Minibinder design against a DUF2267 domain-containing protein

The target was a DUF2267 domain-containing protein from Dactylosporangium.

Target sequence: MYEDVFIAEVRDRTGITDPERARRALRGVLHAVATRLPDGWVHQLAAELPPTLAEPLWSHQYLYDQEVHLDFLEDVAARSAVPKAEAERLARAVFAVVASACDPALLRRVYQPLTSDILALTESGSSLLPV

Starting binder sequence: SVREKAQEIFEKVLSKILSDPEDYEELKEAFNISLNFLAENFPNASEKEFYKLAAYYGTYDVYDKAVSKGLKPEVTFKVKKELYKEAQ

The predicted pose of the binder on its target:
């Protein structure tokens, strides 16, 4: 799936009309997830993404030199430049787009280190799978 | 204000590194937009907390903008370091 398709899907789910804002939101959620995963798992997730989203994810030294620790949704809001009240809806939308494009077995494995509150955001309705 | 001080630090660091005025202005705008959202989202942050937020998240978008323009991302590391010093 190409980056433009990812961005269009995020726009459809969130109502964000500006593609650049949707790109920043998509990237912000992915980076918030990446900072909570081991490097090897980040590379596995990146392998399922369009190259233009994937390369910044694992080549971004910035993700690992962090002296401030926000909860996940605050982190999303800060990276995506959105109000805190919008962060959960944004995160759920991005996770849904990723789920539509990536191998579900890979996502279950890669997401394993995430806390239960974040894992709940990756779920889409009644389509729950056992860990 | 803490926000004005963070802007001053950014400007002092980048004015010594970047020779192209357009590159400087684009990076400065990205930083200032991020600072606006940080102030709105974290209105109760102490001064030290705001410097930490600015150091990480304020320079986050600057890194991406610099890479997209083909600039060396090291511009963000020095700004980040100086802002973290203010949080000490």
């Amino acid at each position: 799936m190409y980056e433009d398709v990812f961005i269009a899907e995020v726009r459809d789910r969130t109502g964000i009309t500006d593609p650049e804002r949707a790109r920043r939101a998509l990237r912000g959620v992915l980076h918030a997830v990446a900072t909570r995963l081991p490097d090897g798992w980040v590379h596995q997730l990146a392998a399922e993404l369009p190259p233009t989203l994937a390369e910044p994810l694992w080549s971004h030294q910035y993700l690992y030199d962090q002296e401030v620790h926000l909860d996940f949704l605050e982190d999303v809001a800060a990276r995506s430049a959105v109000p805190k009240a919008e962060a959960e809806r944004l995160a759920r939308a991005v996770f849904a787009v990723v789920a539509s494009a990536c191998d579900p077995a890979l996502l279950r494995r890669v997401y394993q280190p995430l806390t239960s509150d974040i894992l709940a955001l990756t779920e889409s309705g009644s389509s729950l799978l056992p860990v | 204000s803490v926000r004005e001080k963070a802007q001053e630090i950014f400007e002092k660091v980048l004015s010594k590194i970047l020779s192209d005025p357009e590159d400087y202005e684009e990076l400065k705008e990205a930083f200032n937009i991020s600072l606006n959202f940080l102030a709105e989202n974290f209105p109760n942050a102490s001064e030290k907390e705001f410097y930490k937020l600015a150091a990480y998240y304020g320079t986050y978008d600057v890194y991406d903008k610099a890479v997209s323009k083909g600039l060396k991302p090291e511009v963000t590391f020095k700004v980040k370091k100086e802002l973290y010093k203010e949080a000490q």

Every structure and outcome described here was computed, and none was measured in a lab.

The first mutant carried A55→L in helix 3 of the binder and was predicted to bind more weakly than the starting design, which served as the reference. A55 had no lasting contact with the target, and with leucine there the binder could not be placed reliably. The contacts did not explain the loss, although a larger side chain may have disturbed the binder's own packing.

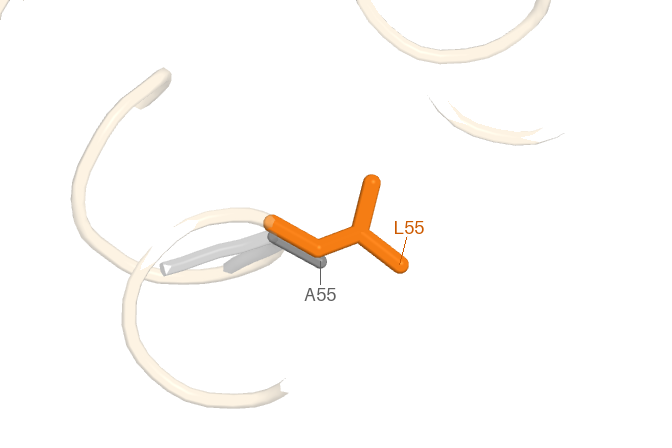
Close-up of A55→L, with the old side chain in gray and the new one in orange; target residues, blue in these views, are here too distant to be drawn. Dashes in these pictures mark polar contacts in a single prediction; the text follows the consensus of the predictions, so the two can differ.

With Y57→H, also in helix 3, predicted binding became much weaker. The binder's Y57 had lain against target V68, L70, D75, A78 and R79 and formed hydrogen bonds with Q66 and D75. The mutant had no dependable binding arrangement. Histidine is shorter and more polar than tyrosine, so it probably could neither cover the nonpolar surface nor reach the same hydrogen-bond partners.

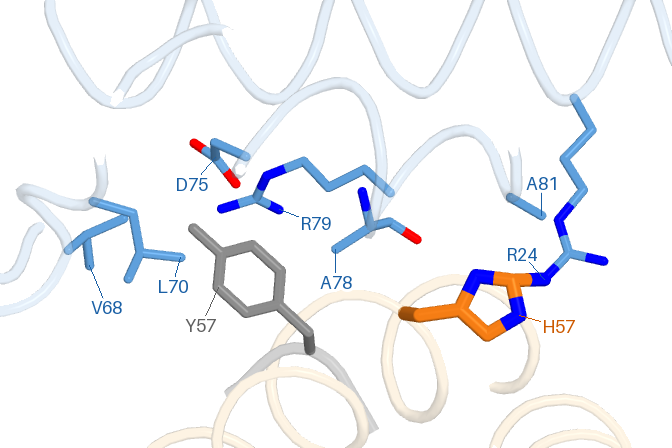
Y57→H shown with target residues including V68, L70, D75, A78 and R79.

The mutant F37→Y/Y56→F/Y60→Q/D64→N was predicted to bind much more weakly than the reference. In helix 2 of the binder, F37 had rested on target A81 and V82. In helix 3, Y56 had hydrogen-bonded to target Q66, R79 and the backbone of Y62, Y60 had hydrogen-bonded to H31 while leaning on R79, and D64 had formed salt bridges with R23 and R27. The substitutions added a hydroxyl at a nonpolar contact and took away a hydroxyl, a ring and a charge elsewhere. The resulting complex was too uncertain to interpret, and no single change could be blamed.

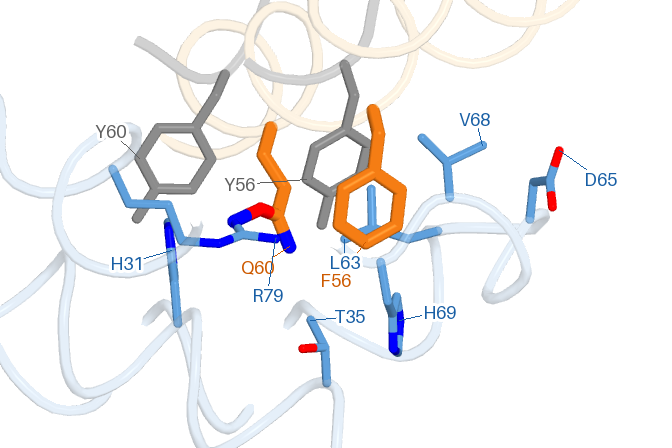
Y56→F and Y60→Q among target residues including H31, L63, D65, V68 and R79.

Y57→R gave a binder expected to bind much more weakly, with no trustworthy position on the target. Arginine could in principle pair with target D75, but it would also bring a positive charge near target R79 and replace the ring that had covered L70 and A78. As with histidine, the result suggested that hydrogen-bonding ability alone was not enough here.

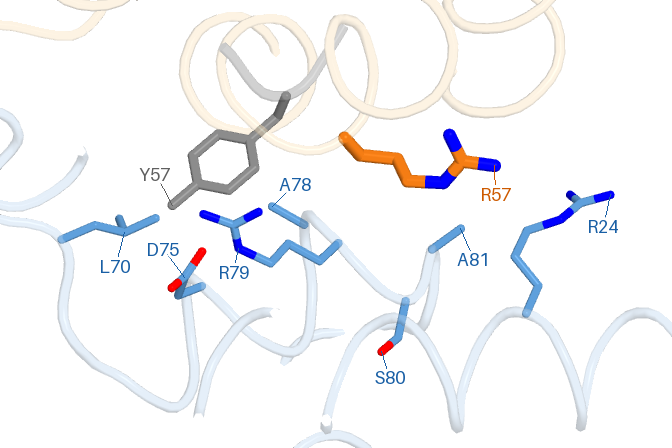
Y57→R beside target residues including L70, D75, A78 and R79.

For Y56→W/Y57→I/T59→F/D64→W, all in helix 3, the prediction was far weaker binding. These substitutions removed the hydroxyls of both binder tyrosines, put a large ring where T59 had touched target Y62, and took away the acid that had paired with target R23 and R27. No clear bound structure emerged. A bulkier, more hydrophobic face may have been a poor match for this partly charged surface, but the individual effects could not be separated.

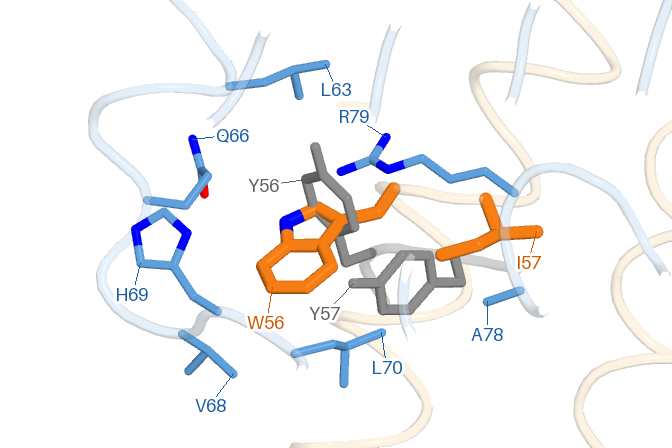
Y56→W and Y57→I with nearby target residues, including Q66, V68, L70, A78 and R79.

Y56→W on its own was also predicted to bind much more weakly. The binder's tyrosine had sat among target Y62, D65, Q66 and R79, making hydrogen bonds as well as packing contacts. With tryptophan, the binder's placement became uncertain. The wider double ring may have been too bulky for this mostly polar site.

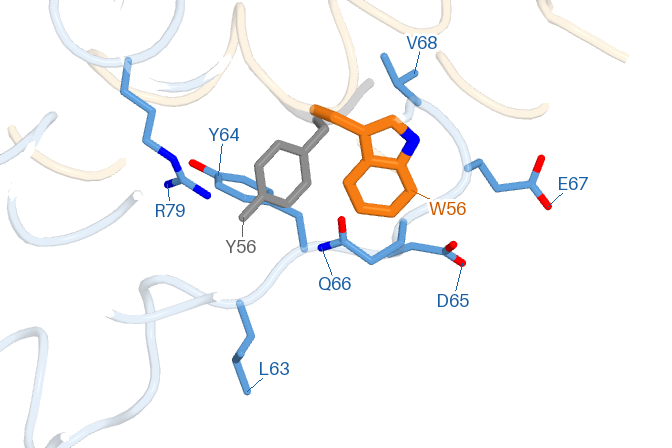
Y56→W near target residues including D65, Q66, V68 and R79.

The single substitution T59→F sharply weakened predicted binding. The binder's T59 had touched target Y62, which was also contacted by binder Y56, Y63, F77 and K80. The mutant gave no reliable complex. Although aromatic rings often pack well together, the space around target Y62 was probably too full to accept another.

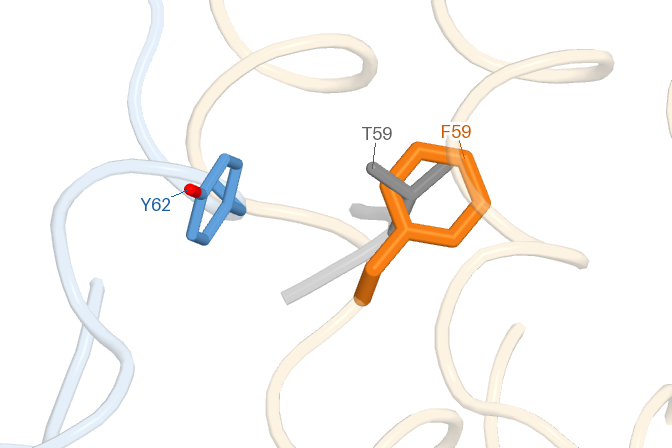
T59→F next to target Y62.

K80→Y, in helix 4 of the binder, was predicted to bind far more weakly than the reference. The lysine had lain along target Y62 and formed a salt bridge with target D65, and without it the binding arrangement was left unresolved. Lysine offers a flexible hydrocarbon stem and a charged tip, and a stiff, neutral tyrosine presumably could not fill both roles.

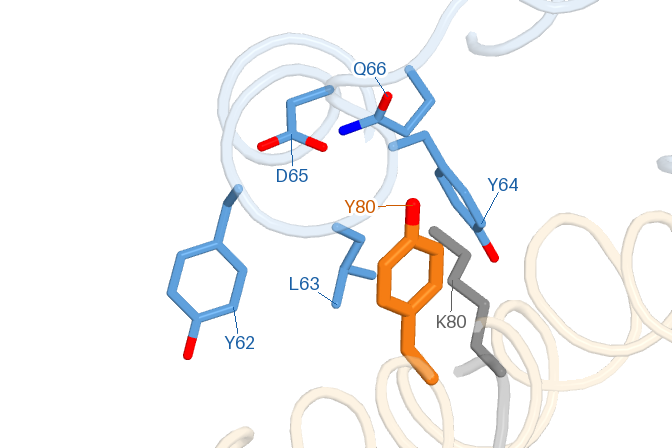
K80→Y with target residues Y62 through Q66.

Much weaker binding was predicted for F37→D. The binder's phenylalanine had covered target A81 and V82, and the aspartate mutant could not be positioned with any certainty. A carboxylate pressed against nonpolar side chains gives up water without gaining a partner, which may account for the loss.

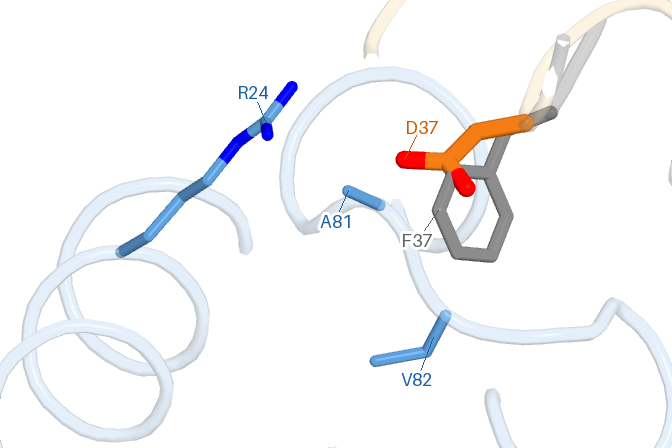
F37→D facing target R24, A81 and V82.

The mutant Y56→K was predicted to bind much more tightly and became the new reference. The tyrosine's hydrogen bonds to target Q66, R79 and the backbone of Y62 were gone, and the lysine instead lay against target D65 and V68. It also came close to the like charge of target R79, while binder D61 lost its salt bridge to target R27. These contacts did not readily explain so large a gain. One possibility, consistent with the tryptophan result, was that a slender, flexible side chain fitted this target loop better than a ring, and that its charge suited the acidic D65.

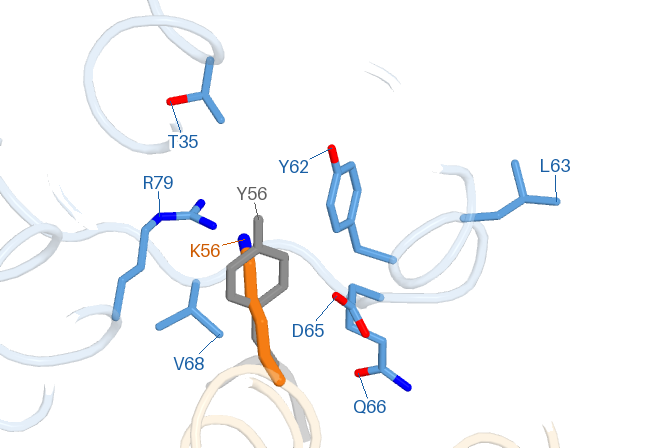
Y56→K among target residues including Y62, D65, Q66, V68 and R79.

D64→L, made on the reference that now carried K56, was predicted to bind much more weakly. The binder's aspartate had formed salt bridges with target R23 and R27, and the leucine mutant had no well-defined place on the target. Leucine cannot balance those charges, so the acid was probably an important anchor. The earlier asparagine and tryptophan substitutions agreed with this, though neither was made alone.

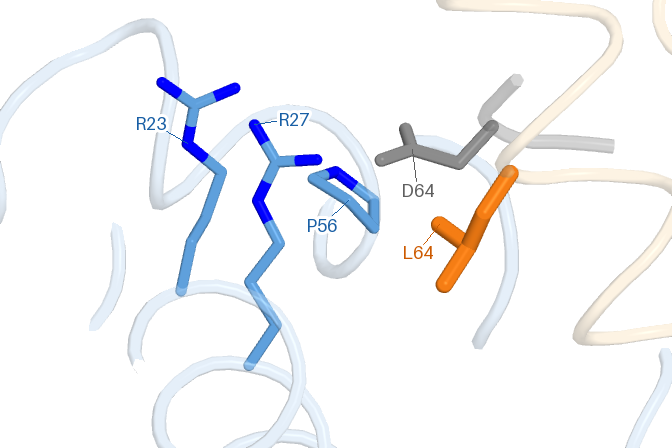
D64→L with target R23, R27 and P56.

Combining F37→L/L53→Y/K56→E/F77→W led to far weaker predicted binding. In the reference, binder F37 had touched target A81, V82 and P83, L53 had met V68 and L70, K56 had met D65 and V68, and F77 had rested on Q61. The mutant's contacts were too uncertain to read. Glutamate might have been repelled by target D65, and the larger side chains at binder positions 53 and 77 might have crowded their sites, but neither effect was isolated.

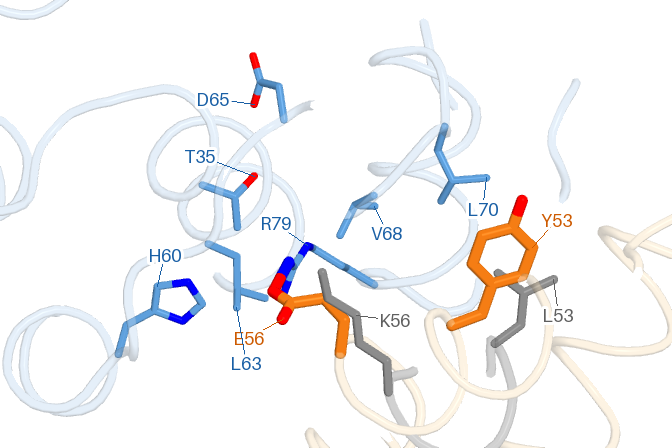
K56→E and L53→Y near target residues including D65, V68, L70 and R79.

D61→L, in helix 3, was predicted to bind more tightly, and the reference from then on carried both K56 and L61. The binder's aspartate had formed a salt bridge with target R24, whereas the leucine only grazed R24, A78, R79 and A81. Nearby, binder F37 gained contact with target A77 and A78 but left P83, and binder Y60 reached target L63. Binder S34 lost a hydrogen bond to target R24, and binder L38 lost contact with target A78. Since the leucine itself touched so little, the gain may have come from removing a charge beside the target's alanines and letting neighboring side chains resettle.

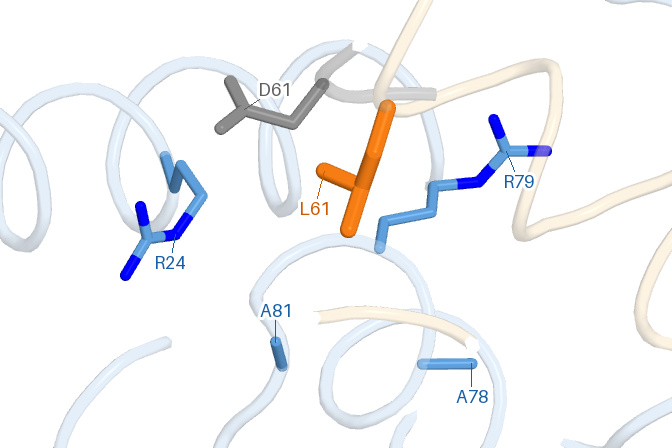
D61→L with target R24, A78, R79 and A81.

Y57→D was predicted to bind much more weakly than this reference. The binder's tyrosine had still lain against target L70, D75, A78 and R79, with a hydrogen bond to D75, and its replacement left no credible bound arrangement. Aspartate was probably too short to cover that surface, and it would bring a negative charge toward target D75.

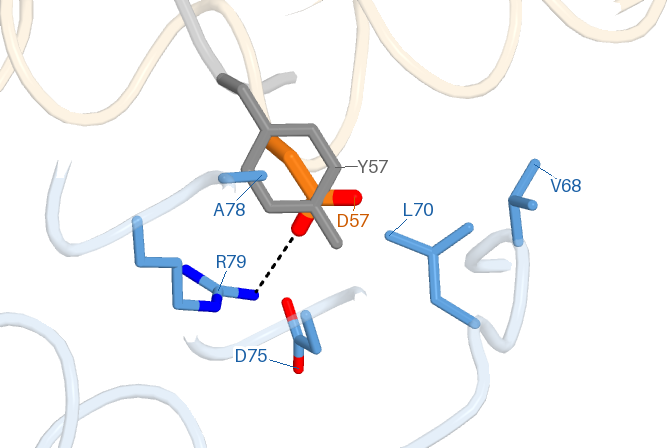
Y57→D beside target V68, L70, D75, A78 and R79.

With Y84→K in helix 4, predicted binding was essentially unchanged, and the substitution was not kept. The binder's tyrosine had hydrogen-bonded to target D65 and touched D65 and E67, while the lysine formed a salt bridge with D65. The two kinds of interaction appeared to be worth about the same.

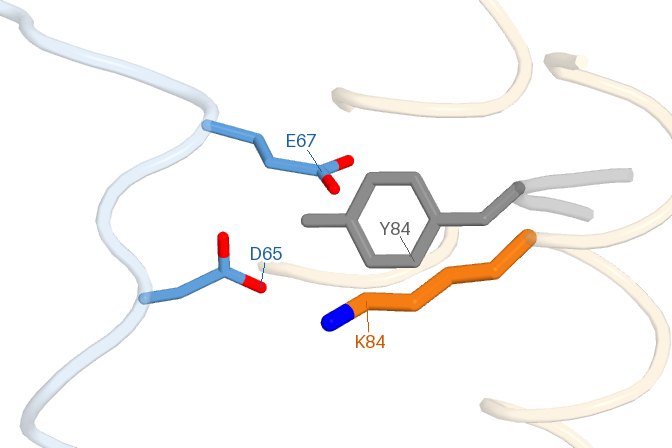
Y84→K next to target D65 and E67.

The mutant K16→E/F37→A/L71→I/Y84→K was predicted to bind more tightly and replaced the reference. Binder positions 16, in helix 1, and 71, in a loop, had no lasting target contact before or after. Binder F37 had spread over target A77, A78, A81 and V82, whereas the alanine touched only A81. Binder K84 formed salt bridges with target D65 and E67. Binder N41 regained contacts seen in the starting design, touching target P83 and hydrogen-bonding to the backbone of target V82 and K84. The smaller side chain at position 37 may have let helix 2 settle closer to the target, but this was not tested alone. Because Y84→K had made little difference by itself, the gain probably needed at least one of the other substitutions.

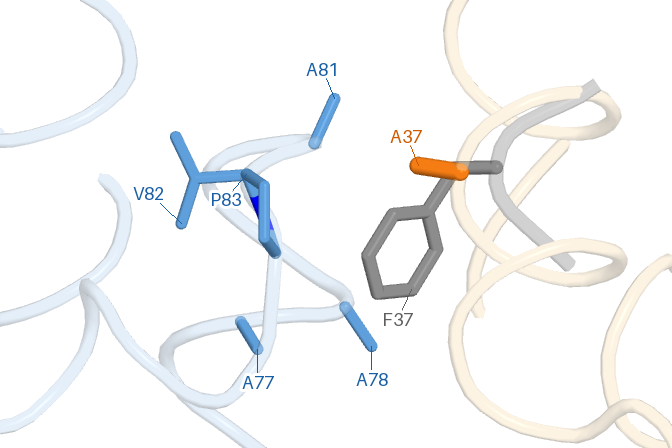
F37→A facing target A77, A78, A81, V82 and P83.

The best design overall therefore carried K16→E/F37→A/Y56→K/D61→L/L71→I/Y84→K. It was predicted to bind much more tightly than the starting design, and its interface was modelled with confidence.

Final binder sequence: SVREKAQEIFEKVLSEILSDPEDYEELKEAFNISLNALAENFPNASEKEFYKLAAKYGTYLVYDKAVSKGIKPEVTFKVKKELKKEAQ

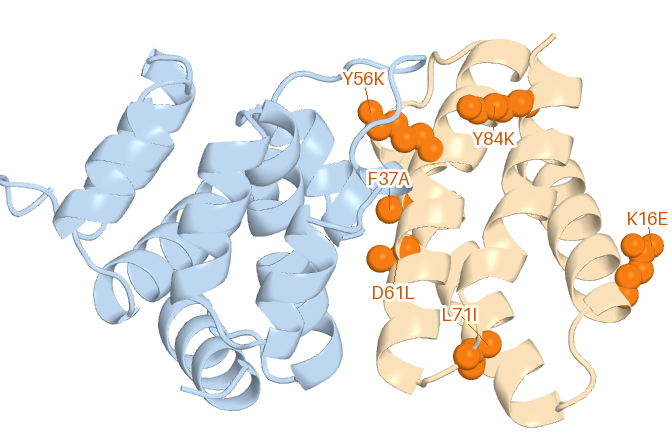
The whole final complex, with the target in pale blue, the binder in pale orange and the side chains that differ from the start as orange spheres.

Taken together, the predictions favored a binder whose helix 3 carried most of the interface. They favored tyrosine at binder position 57, covering target L70, A78 and R79 and hydrogen-bonding to D75, and an acid at position 64 to pair with target R27. Binder position 56 did best with a flexible lysine, which in the final design hydrogen-bonded to the backbone of target D65 and V68. At position 61, leucine was preferred to aspartate despite the neighboring target R24. Around target Y62, the predictions favored the small threonine at binder position 59 and the lysine at 80, which also paired with target D65.

At the edges, binder position 84 accepted tyrosine or lysine beside target D65 and E67, and position 37 appeared to suit a nonpolar side chain that could be as small as alanine. Binder Y60 against target H31, L53 and F42 against target L70, and N41 along the backbone of target V82 and K84 also featured in the final interface, though none was varied alone. The substitutions to avoid, as far as the predictions went, were tryptophan at binder position 56, aromatic rings at 59 or 80, histidine or a charged residue at 57, an acid at 37, loss of the acid at 64, and leucine at 55, even though that position made no steady contact with the target.